# Fitting a helical minibinder to a bacterial methyltransferase-domain protein

How do you grip a surface that is oily in some places and charged right next door? Nonpolar side chains gain from being covered, while charged ones pay for losing their water unless they receive a partner in return. That was the problem posed by our target, a methyltransferase type 12 domain-containing protein from a SAR202 cluster bacterium. Its site mixed leucines, prolines and aromatic rings with arginines, lysines and aspartates.

Here is the target sequence: MSQKTEQPLPTQALADALDPLRILAQLPLRPYQYLGDFRCGTGALTIPLAKHVFDGKVYATDESVSVREELEKNLSDTHLSNTIVYDQKEEDSTVDPDSLDGAVVALALSTTKTSKAAFLKRVAKLMKHGAWVAIIEWTKAESPDGPSMQKRLDEVEITEIGQQAGFRFAEKRNLSSHYYLVLLRK

And here is the starting design, a minibinder of 94 residues: GGDRRRRRRGDDEEDEEEEERRERKYRERLAKEVDEEDLILRLYSIAFRIAVLLYYIAENGKISPYNERKLNAEIEELKILLRRLEEAEKRRRR

Computed backbone of the complex, before any changes:
């Protein structure tokens, strides 16, 4: 195994492939919203989100301590004050239940090591009634990035998993030949 | 009790009324409380959201009543911010 070359995190690869502002433009963002960024990486979507929700807040989490530390550094360089980076173990004391207006689950659902339904049930617990959740995933088109074809999800599978967690399908958007977005509502 | 079917449909109307109340309160705060140093970044944000909404309307070939209301809400926010910017510029010139 080669020494750790800095392979981009999935959300950084997404942001390199697509302008993050064009991705966020597909979301029903309002400046006062409280948002979650679940499996946020080093802030490729977190930072643009925080810039757009001036009177709200972004709660960002990732399993990796080193990734969260790098996100904190990136946030300090932007002088943003409306983002809270947290450890999943402290979620219940950090994010109130039924408090979030929206959430992004980017390139996380197909690759989670936990049950996909359990992951979305965890997200749903934090969301307000009527809140939106954007699931961004790899298409099943041939690509050099992403999980094996057997692990990839389509919009029907995402909708079924979302329904188990208490969400309903609202919308699908193709972002490129390699990525798509499913919008769910609680 | 009441009719549960009517309450389910009333829930959708209550959600829309709550959204309208939040938008109204937000516009009131925007007119009075937003820091002047944030005005340009906020204008950038709203211009971006308007562009996205227009892109969706163009792709669909028509404007839905829902998207029309969203567009009008963004335009109202834009008007508020522009008035604030003009007032801030007048104070700087005094």
């Amino acid at each position: 195994m080669s020494q750790k070359t800095e392979q981009p995190l999935p959300t950084q690869a997404l942001a390199d492939a697509l302008d993050p502002l064009r991705i966020l433009a597909q979301l029903p963002l309002r400046p006062y919203q409280y948002l979650g960024d679940f499996r946020c990486g080093t802030g490729a979507l977190t930072i643009p989100l925080a810039k757009h929700v001036f009177d709200g807040k972004v709660y960002a989490t990732d399993e990796s301590v080193s990734v969260r530390e790098e996100l904190e550094k990136n946030l300090s360089d932007t002088h943003l004050s409306n983002t809270i980076v947290y450890d999943q173990k402290e979620e219940d004391s950090t994010v109130d239940p039924d408090s979030l207006d929206g959430a992004v689950v980017a390139l996380a659902l197909s690759t989670t090591k936990t049950s996909k339904a359990a992951f979305l049930k965890r997200v749903a617990k934090l969301m307000k009634h009527g809140a939106w959740v954007a699931i961004i995933e790899w298409t099943k088109a041939e690509s050099p990035d992403g999980p094996s074809m057997q692990k990839r999800l389509d919009e029907v599978e995402i909708t079924e998993i979302g329904q188990q967690a208490g969400f309903r399908f609202a919308e699908k958007r193709n972002l490129s030949s390699h990525y798509y977005l499913v919008l769910l509502r609680k | 009790g009441g009719d549960r079917r009517r309450r389910r449909r009333g829930d959708d109307e209550e959600d829309e009324e709550e959204e309208e109340r939040r938008e109204r309160k937000y516009r009131e705060r925007l007119a009075k409380e937003v820091d002047e140093e944030d005005l340009i970044l906020r204008l950038y944000s709203i211009a971006f959201r308007i562009a996205v909404l227009l892109y969706y309307i163009a792709e669909n070939g028509k404007i839905s009543p829902y998207n029309e209301r969203k567009l009008n809400a963004e335009i109202e926010e834009l008007k508020i911010l522009l008035r604030r910017l003009e007032e801030a510029e007048k104070r700087r010139r005094r």

Every structure and effect I describe came from computational prediction, and none was confirmed by experiment.

At the start, the binder's first helix laid Arg22, Glu23 and Tyr26 against target Tyr32. Its second helix met target Phe54 with Leu41, Arg42 and Ser45, then ran on toward target Leu21, Ala25 and Gln26. Its third helix offered Glu74 and Glu77 to target Arg30. A script chose the mutations, and each candidate was built on and compared with the best design so far, which I will call the incumbent.

## The loops around target Tyr32 and Phase54's neighbours

The first candidate, the E23K/V52L variant, was predicted to bind the target far worse. It could not be placed reliably, so we have only the old contacts to reason from. Binder Glu23 had formed a salt bridge with target Arg30 and a hydrogen bond with target Tyr32, while binder Val52 had rested on target Ala25. Lysine may have been repelled by the arginine, or leucine may have fitted poorly, but the two were not tested apart. The starting design stayed.

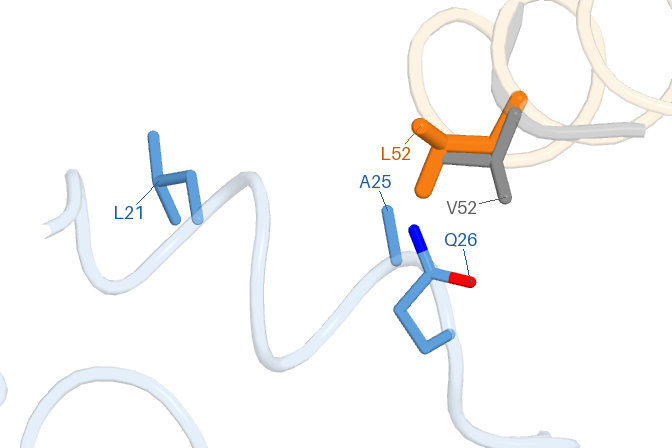
V52L near target Leu21, Ala25 and Gln26, with the variant laid onto the earlier pose, the old side chain in gray, the new one in orange and target residues in blue. Only one of the repeated predictions is pictured each time, with dashes for its possible hydrogen bonds; a bond that most other predictions lack is treated as absent in the text.

E23F appeared beneficial to predicted binding. The phenylalanine gave up the glutamate's polar bonds and lay against target Arg30 and Tyr32, both of which offer flat groups that suit an aromatic ring. Binder Glu19 took over hydrogen bonding to that tyrosine, and binder Asp12 paired with target Arg168. Target Arg30 lost its salt bridges to binder Glu74 and Glu77, but also its closeness to the like-charged binder Arg49. The gain may therefore have reflected this rearrangement as well as the ring itself. This candidate became the incumbent.

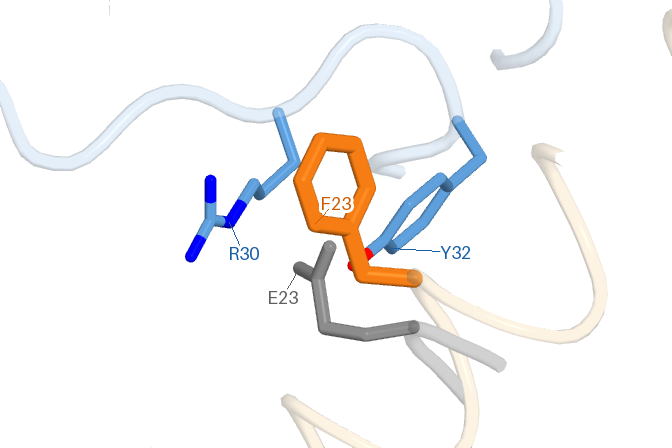
E23F beside target Arg30 and Tyr32.

Next, R49Q lowered predicted binding sharply. Binder Arg49 had lain against target Pro31 and His52, and with glutamine there was no trustworthy pose. I would infer that the shorter, neutral side chain could not replace arginine's reach and broad, charged tip. Arg49 was retained.

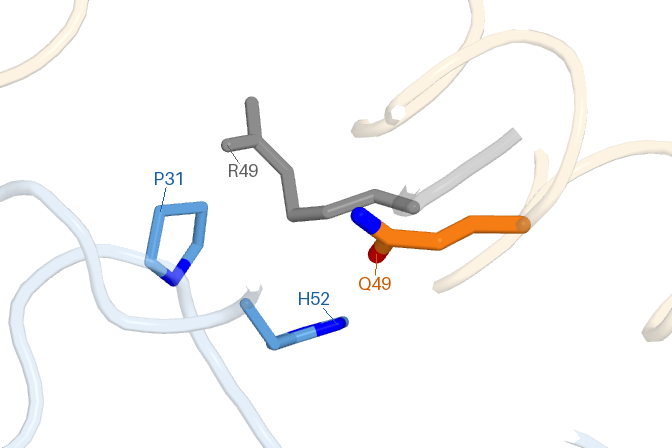
R49Q with target Pro31 and His52.

With L41F, the binder was predicted to hold the target less firmly. Binder Leu41 had touched target Phe54; the new ring kept that contact and reached target His79, while binder Val52 picked up target His52. These contacts did not explain the decline, a reminder that touching more of the target need not improve a design. Leucine stayed.

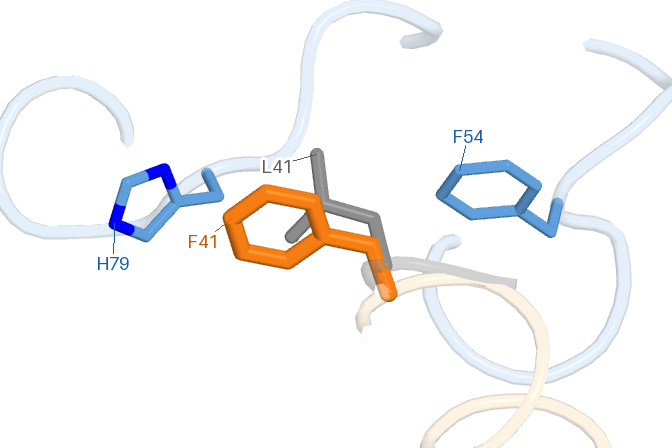
L41F with target Phe54 and His79.

## The helix at target Ala25 and the acids Asp55 and Asp101

The D15L/Y56D variant was predicted to bind the target better. Binder Asp15 had only grazed target His129 and Gly130, whereas leucine settled against the histidine. At binder position 56, tyrosine had covered target Ala25 and Gln26, and aspartate kept just the alanine. Elsewhere, binder Tyr55 met target Asp19, and binder Lys70 hydrogen bonded to the backbone of target Leu29, although that brought it near the positive target Arg30. Better packing by leucine and the removal of a bulky ring were both plausible causes. The two mutations went forward together.

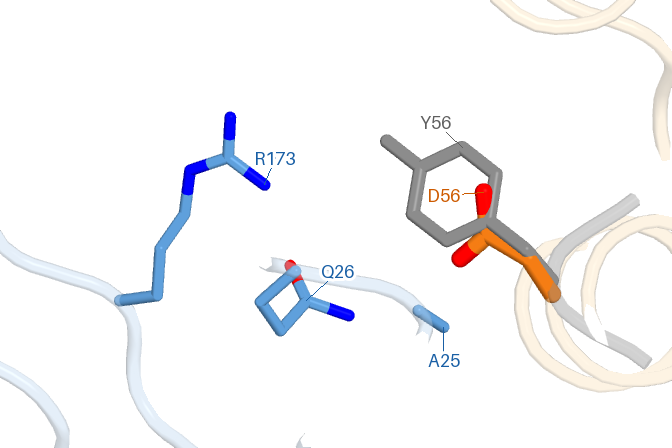
Y56D with target Ala25, Gln26 and Arg173.

R22Y/D56N/K70N appeared detrimental to modelled binding. Tyrosine at binder position 22 still touched target Tyr32 but lacked arginine's salt bridge to target Asp101. Binder Asn70 lost the lysine's backbone hydrogen bond and merely brushed target Arg30, and binder Tyr26 came away from target Pro31 and Tyr32. New hydrogen bonds, including one from binder Asn56 to the backbone of target Ala25, apparently did not compensate. No single mutation could be blamed, and the incumbent stood.

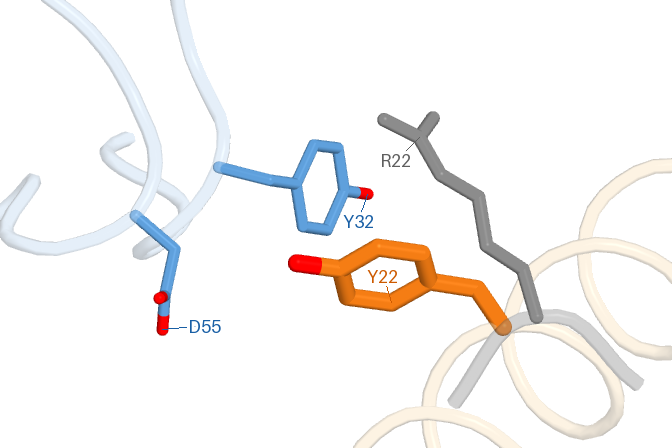
R22Y near target Tyr32 and Asp55, with the old binder laid onto the new pose.

In the next candidate, R42K/D56N lowered predicted binding a great deal. Yet binder Lys42, like the arginine before it, lay on target Phe54 and paired with target Asp55, and binder Asn56 again bonded to the backbone of target Ala25. The contacts offered no clear explanation. Perhaps arginine's flat guanidinium group suited a ring beside a carboxylate better than lysine's amine did, but D56N had now appeared in both of these rejected candidates and could not be cleared.

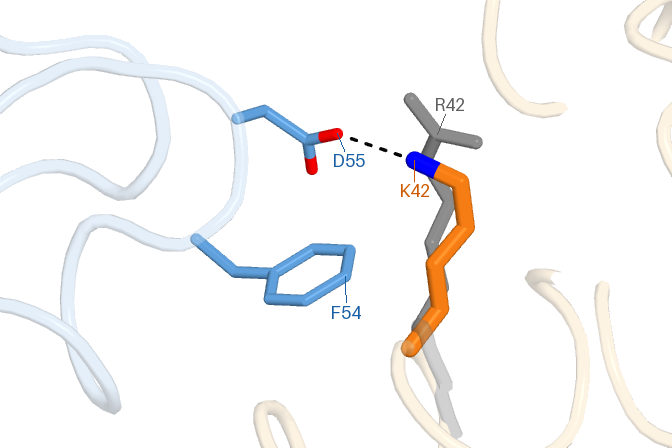
R42K with target Phe54 and Asp55.

With R22W/D38G, the binder was expected to hold the target far less firmly, and no dependable pose emerged. Tryptophan could not reproduce the salt bridge from binder Arg22 to target Asp101. Binder Asp38 had made no consistent contact, but glycine tends to destabilize a helix, so either mutation might have done the damage. Neither was kept.

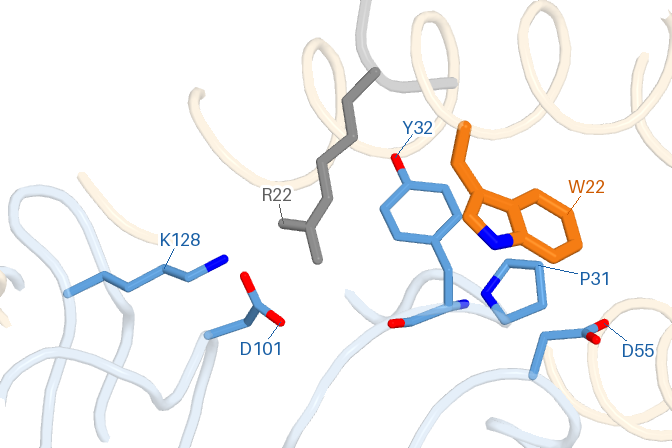
R22W laid onto the earlier pose, among target Pro31, Tyr32, Asp55, Asp101 and Lys128.

The R42L/E59H/E77I variant was predicted to bind the target much worse, with its placement left uncertain. Replacing binder Glu77 removed a negative charge near target Asp55, which ought to have eased repulsion. But the candidate also gave up the salt bridges from binder Arg42 to target Asp55 and from binder Glu59 to the target's own Arg22. Those losses probably outweighed any relief, and the incumbent remained.

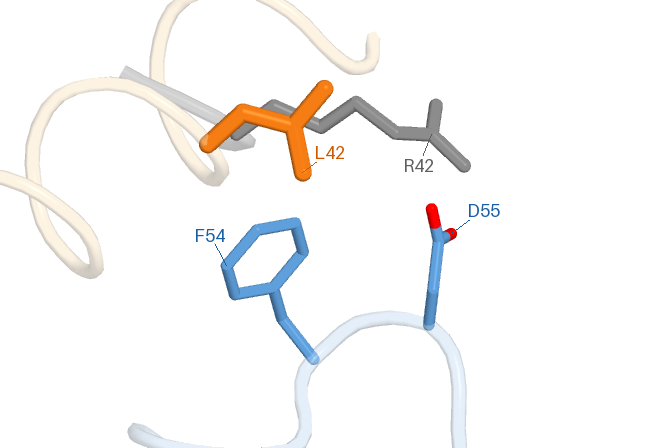
R42L beside target Phe54 and Asp55.

## Around target His52 and across to Arg30

R42Y/F48V appeared strongly detrimental to predicted binding, and the complex could not be modelled with confidence. Consider what binder Phe48 had been doing: its ring lay among target Leu21, Leu24, Pro48, Lys51 and His52. Valine was probably too small to cover that patch, while tyrosine at binder position 42 had no positive charge for target Asp55. Their shares of the loss could not be separated, and both were discarded.

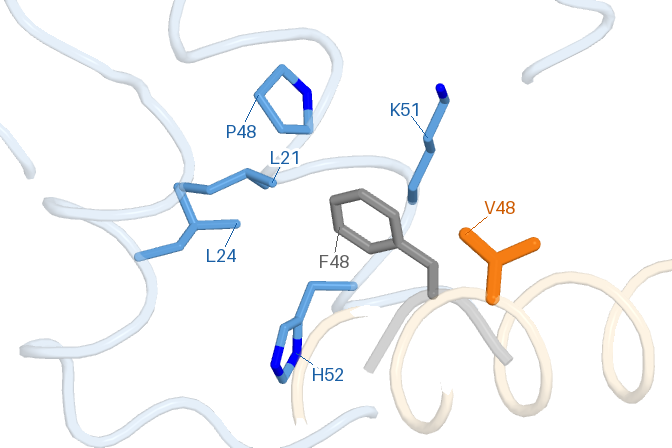
F48V laid onto the earlier pose, with target Leu21, Leu24, Pro48, Lys51 and His52.

On its own, R49H lowered computed binding steeply. As with glutamine, replacing the binder arginine that spanned target Pro31 and His52 left no reliable pose. Histidine is flat, but it is also short and usually neutral, which again suggested a need for length, charge or both. The incumbent kept its arginine.

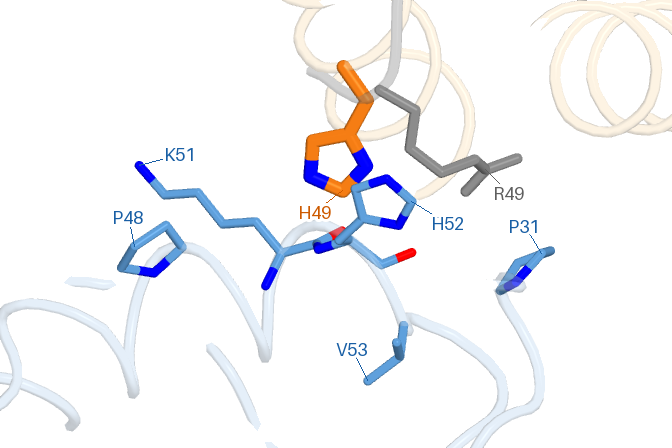
R49H laid onto the earlier pose, near target Pro31, Pro48, Lys51, His52 and Val53.

With F23D/D38R, the binder was predicted to hold the target more firmly. By this stage binder Phe23 touched only target Tyr32. Aspartate kept that contact, hydrogen bonded to the tyrosine and formed a salt bridge with target Arg30, while binder Glu19 traded its own bond to the tyrosine for a bridge to the same arginine. Binder position 38, previously idle, now reached target Phe54 and paired with target Asp55. Both mutations thus matched a target charge with its opposite, a likely reason for the gain, though this did not establish that aspartate alone beat phenylalanine. Both entered the incumbent.

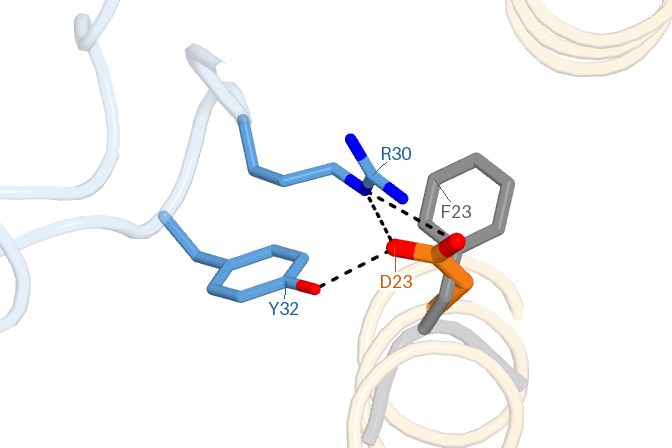
F23D with target Arg30 and Tyr32.

The L43I/V52I variant was predicted to bind the target worse. Binder position 43 had no lasting target contact before or after, and binder Ile52 touched target Leu21, Leu24 and Ala25 just as valine had. Its neighbours changed, however: binder Phe48 lost target Leu24, binder Tyr55 lost target Asp19, and binder Tyr44 lost target Lys51. Extra bulk may have nudged the second helix outward, or the change at 43 may have disturbed the binder itself. New salt bridges elsewhere did not rescue the candidate, and it was dropped.

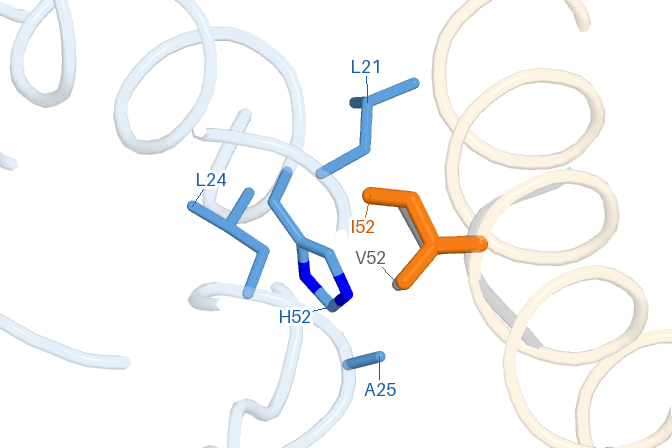
V52I with target Leu21, Leu24, Ala25 and His52.

R49K/K70D appeared highly detrimental to modelled binding, and the binder shifted on the target. Binder Lys49 left target Pro31 and His52 for target Ala25 and the backbone of Leu27. Binder Asp70 could not donate the hydrogen bond that lysine had given to the backbone of target Leu29, and binder Tyr26 lost its bond to target Asp55. Positive charge alone may not have sufficed at position 49, although the accompanying mutation clouded that reading. The incumbent was unchanged.

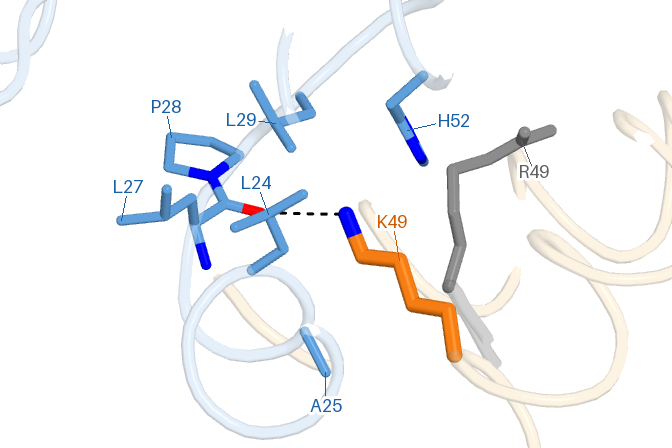
R49K with target Leu24, Ala25, Leu27, Pro28, Leu29 and His52, the old binder laid onto the new pose.

## Target Pro31 and the rim near Arg168

Here E19D/S45A/E77F raised predicted binding. Binder Asp19 kept the salt bridge to target Arg30 and also nestled against it. Binder Ala45 stayed on target Phe54 while giving up serine's hydrogen bond to the backbone of target Lys51. Binder Phe77 sat against target Pro31, which glutamate had scarcely reached. Aromatic rings pack well on proline, and alanine favors helices, so several explanations were reasonable and none was isolated. Binder Arg49 and Asp56 also gained hydrogen bonds, to the backbone of target His52 and to target Gln26 respectively, while binder Asp12 lost target Arg168. All three mutations were carried forward.

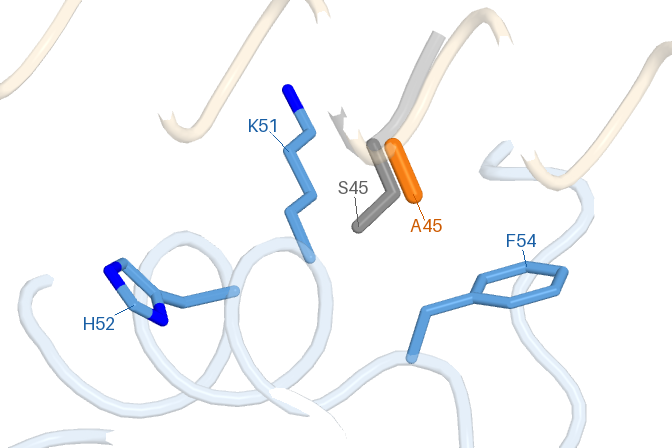
S45A with target Lys51, His52 and Phe54.

With E28A, the binder was predicted to hold the target about as firmly. Neither glutamate nor alanine at binder position 28 made a persistent target contact, which probably explained the indifference. Binder Asp11 came to touch target Arg168 without evident benefit, and the incumbent stayed.

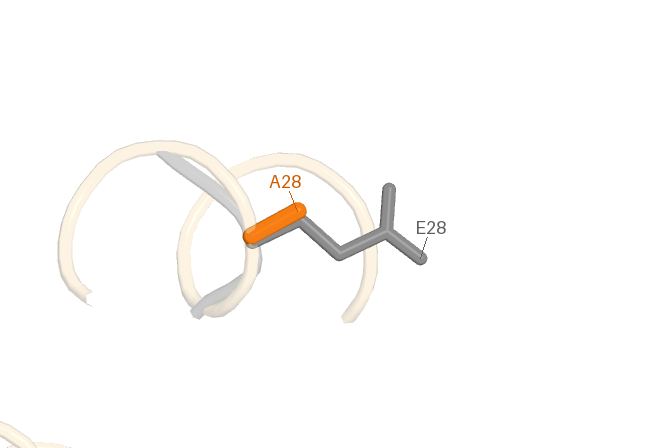
E28A, with no target residue close enough to be drawn.

The D11E variant was predicted to bind the target about as well. In the incumbent, binder Asp11 had no stable partner, and the longer glutamate reached target Arg168 to form a salt bridge. At the rim of an interface, where water competes for both charges, such a pair may add little. The mutation was not adopted.

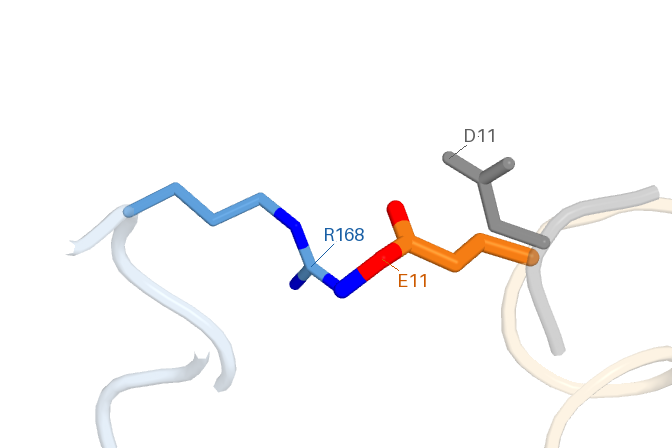
D11E with target Arg168.

## The interface as a whole

The best design was the incumbent established by E19D/S45A/E77F. Relative to the start it carried D15L/E19D/E23D/D38R/S45A/Y56D/E77F, and it was predicted to bind far better, with a confidently modelled interface.

Its sequence was: GGDRRRRRRGDDEELEEEDERRDRKYRERLAKEVDEERLILRLYAIAFRIAVLLYDIAENGKISPYNERKLNAEIEFLKILLRRLEEAEKRRRR

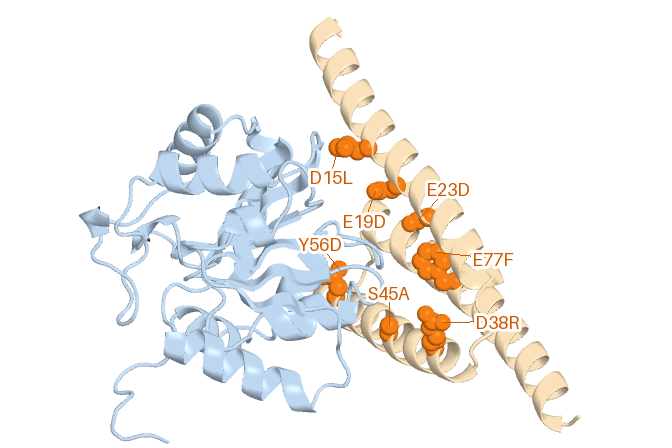
The whole final complex, with the target in pale blue, the binder in pale orange and the side chains that differ from the start as orange spheres.

So what did this target want? Along the binder's second helix, the predictions favored arginine at 49, spanning target Pro31 and His52. That was the clearest lesson, because single mutations tested it. With less direct evidence, they favored binder Arg42 against target Phe54 and Asp55, a large ring at 48 over target Leu21 and Leu24, and a compact valine at 52. Beside target Phe54, leucine was preferred to phenylalanine at binder position 41, and alanine sufficed at 45.

On the flanking helices, the favored design offered target Arg30 acids at binder positions 19 and 23, although a ring at 23 had also served well. It kept binder Arg22 for target Asp101 and binder Tyr26 for target Asp55, set binder Phe77 on target Pro31, and used binder Lys70 to bond to the target's loop backbone. Binder Leu15, Arg38 and Asp56 arrived in successful combinations, so their individual worth remained open.

The predictions argued against replacing binder Arg49 and, more tentatively, against replacing binder Arg22 or Arg42, shrinking Phe48, enlarging Val52 or placing a positive charge at 23. An added salt bridge at the rim made little difference. They favored snug nonpolar packing along the second helix, with opposite charges meeting target Arg30 and Asp55.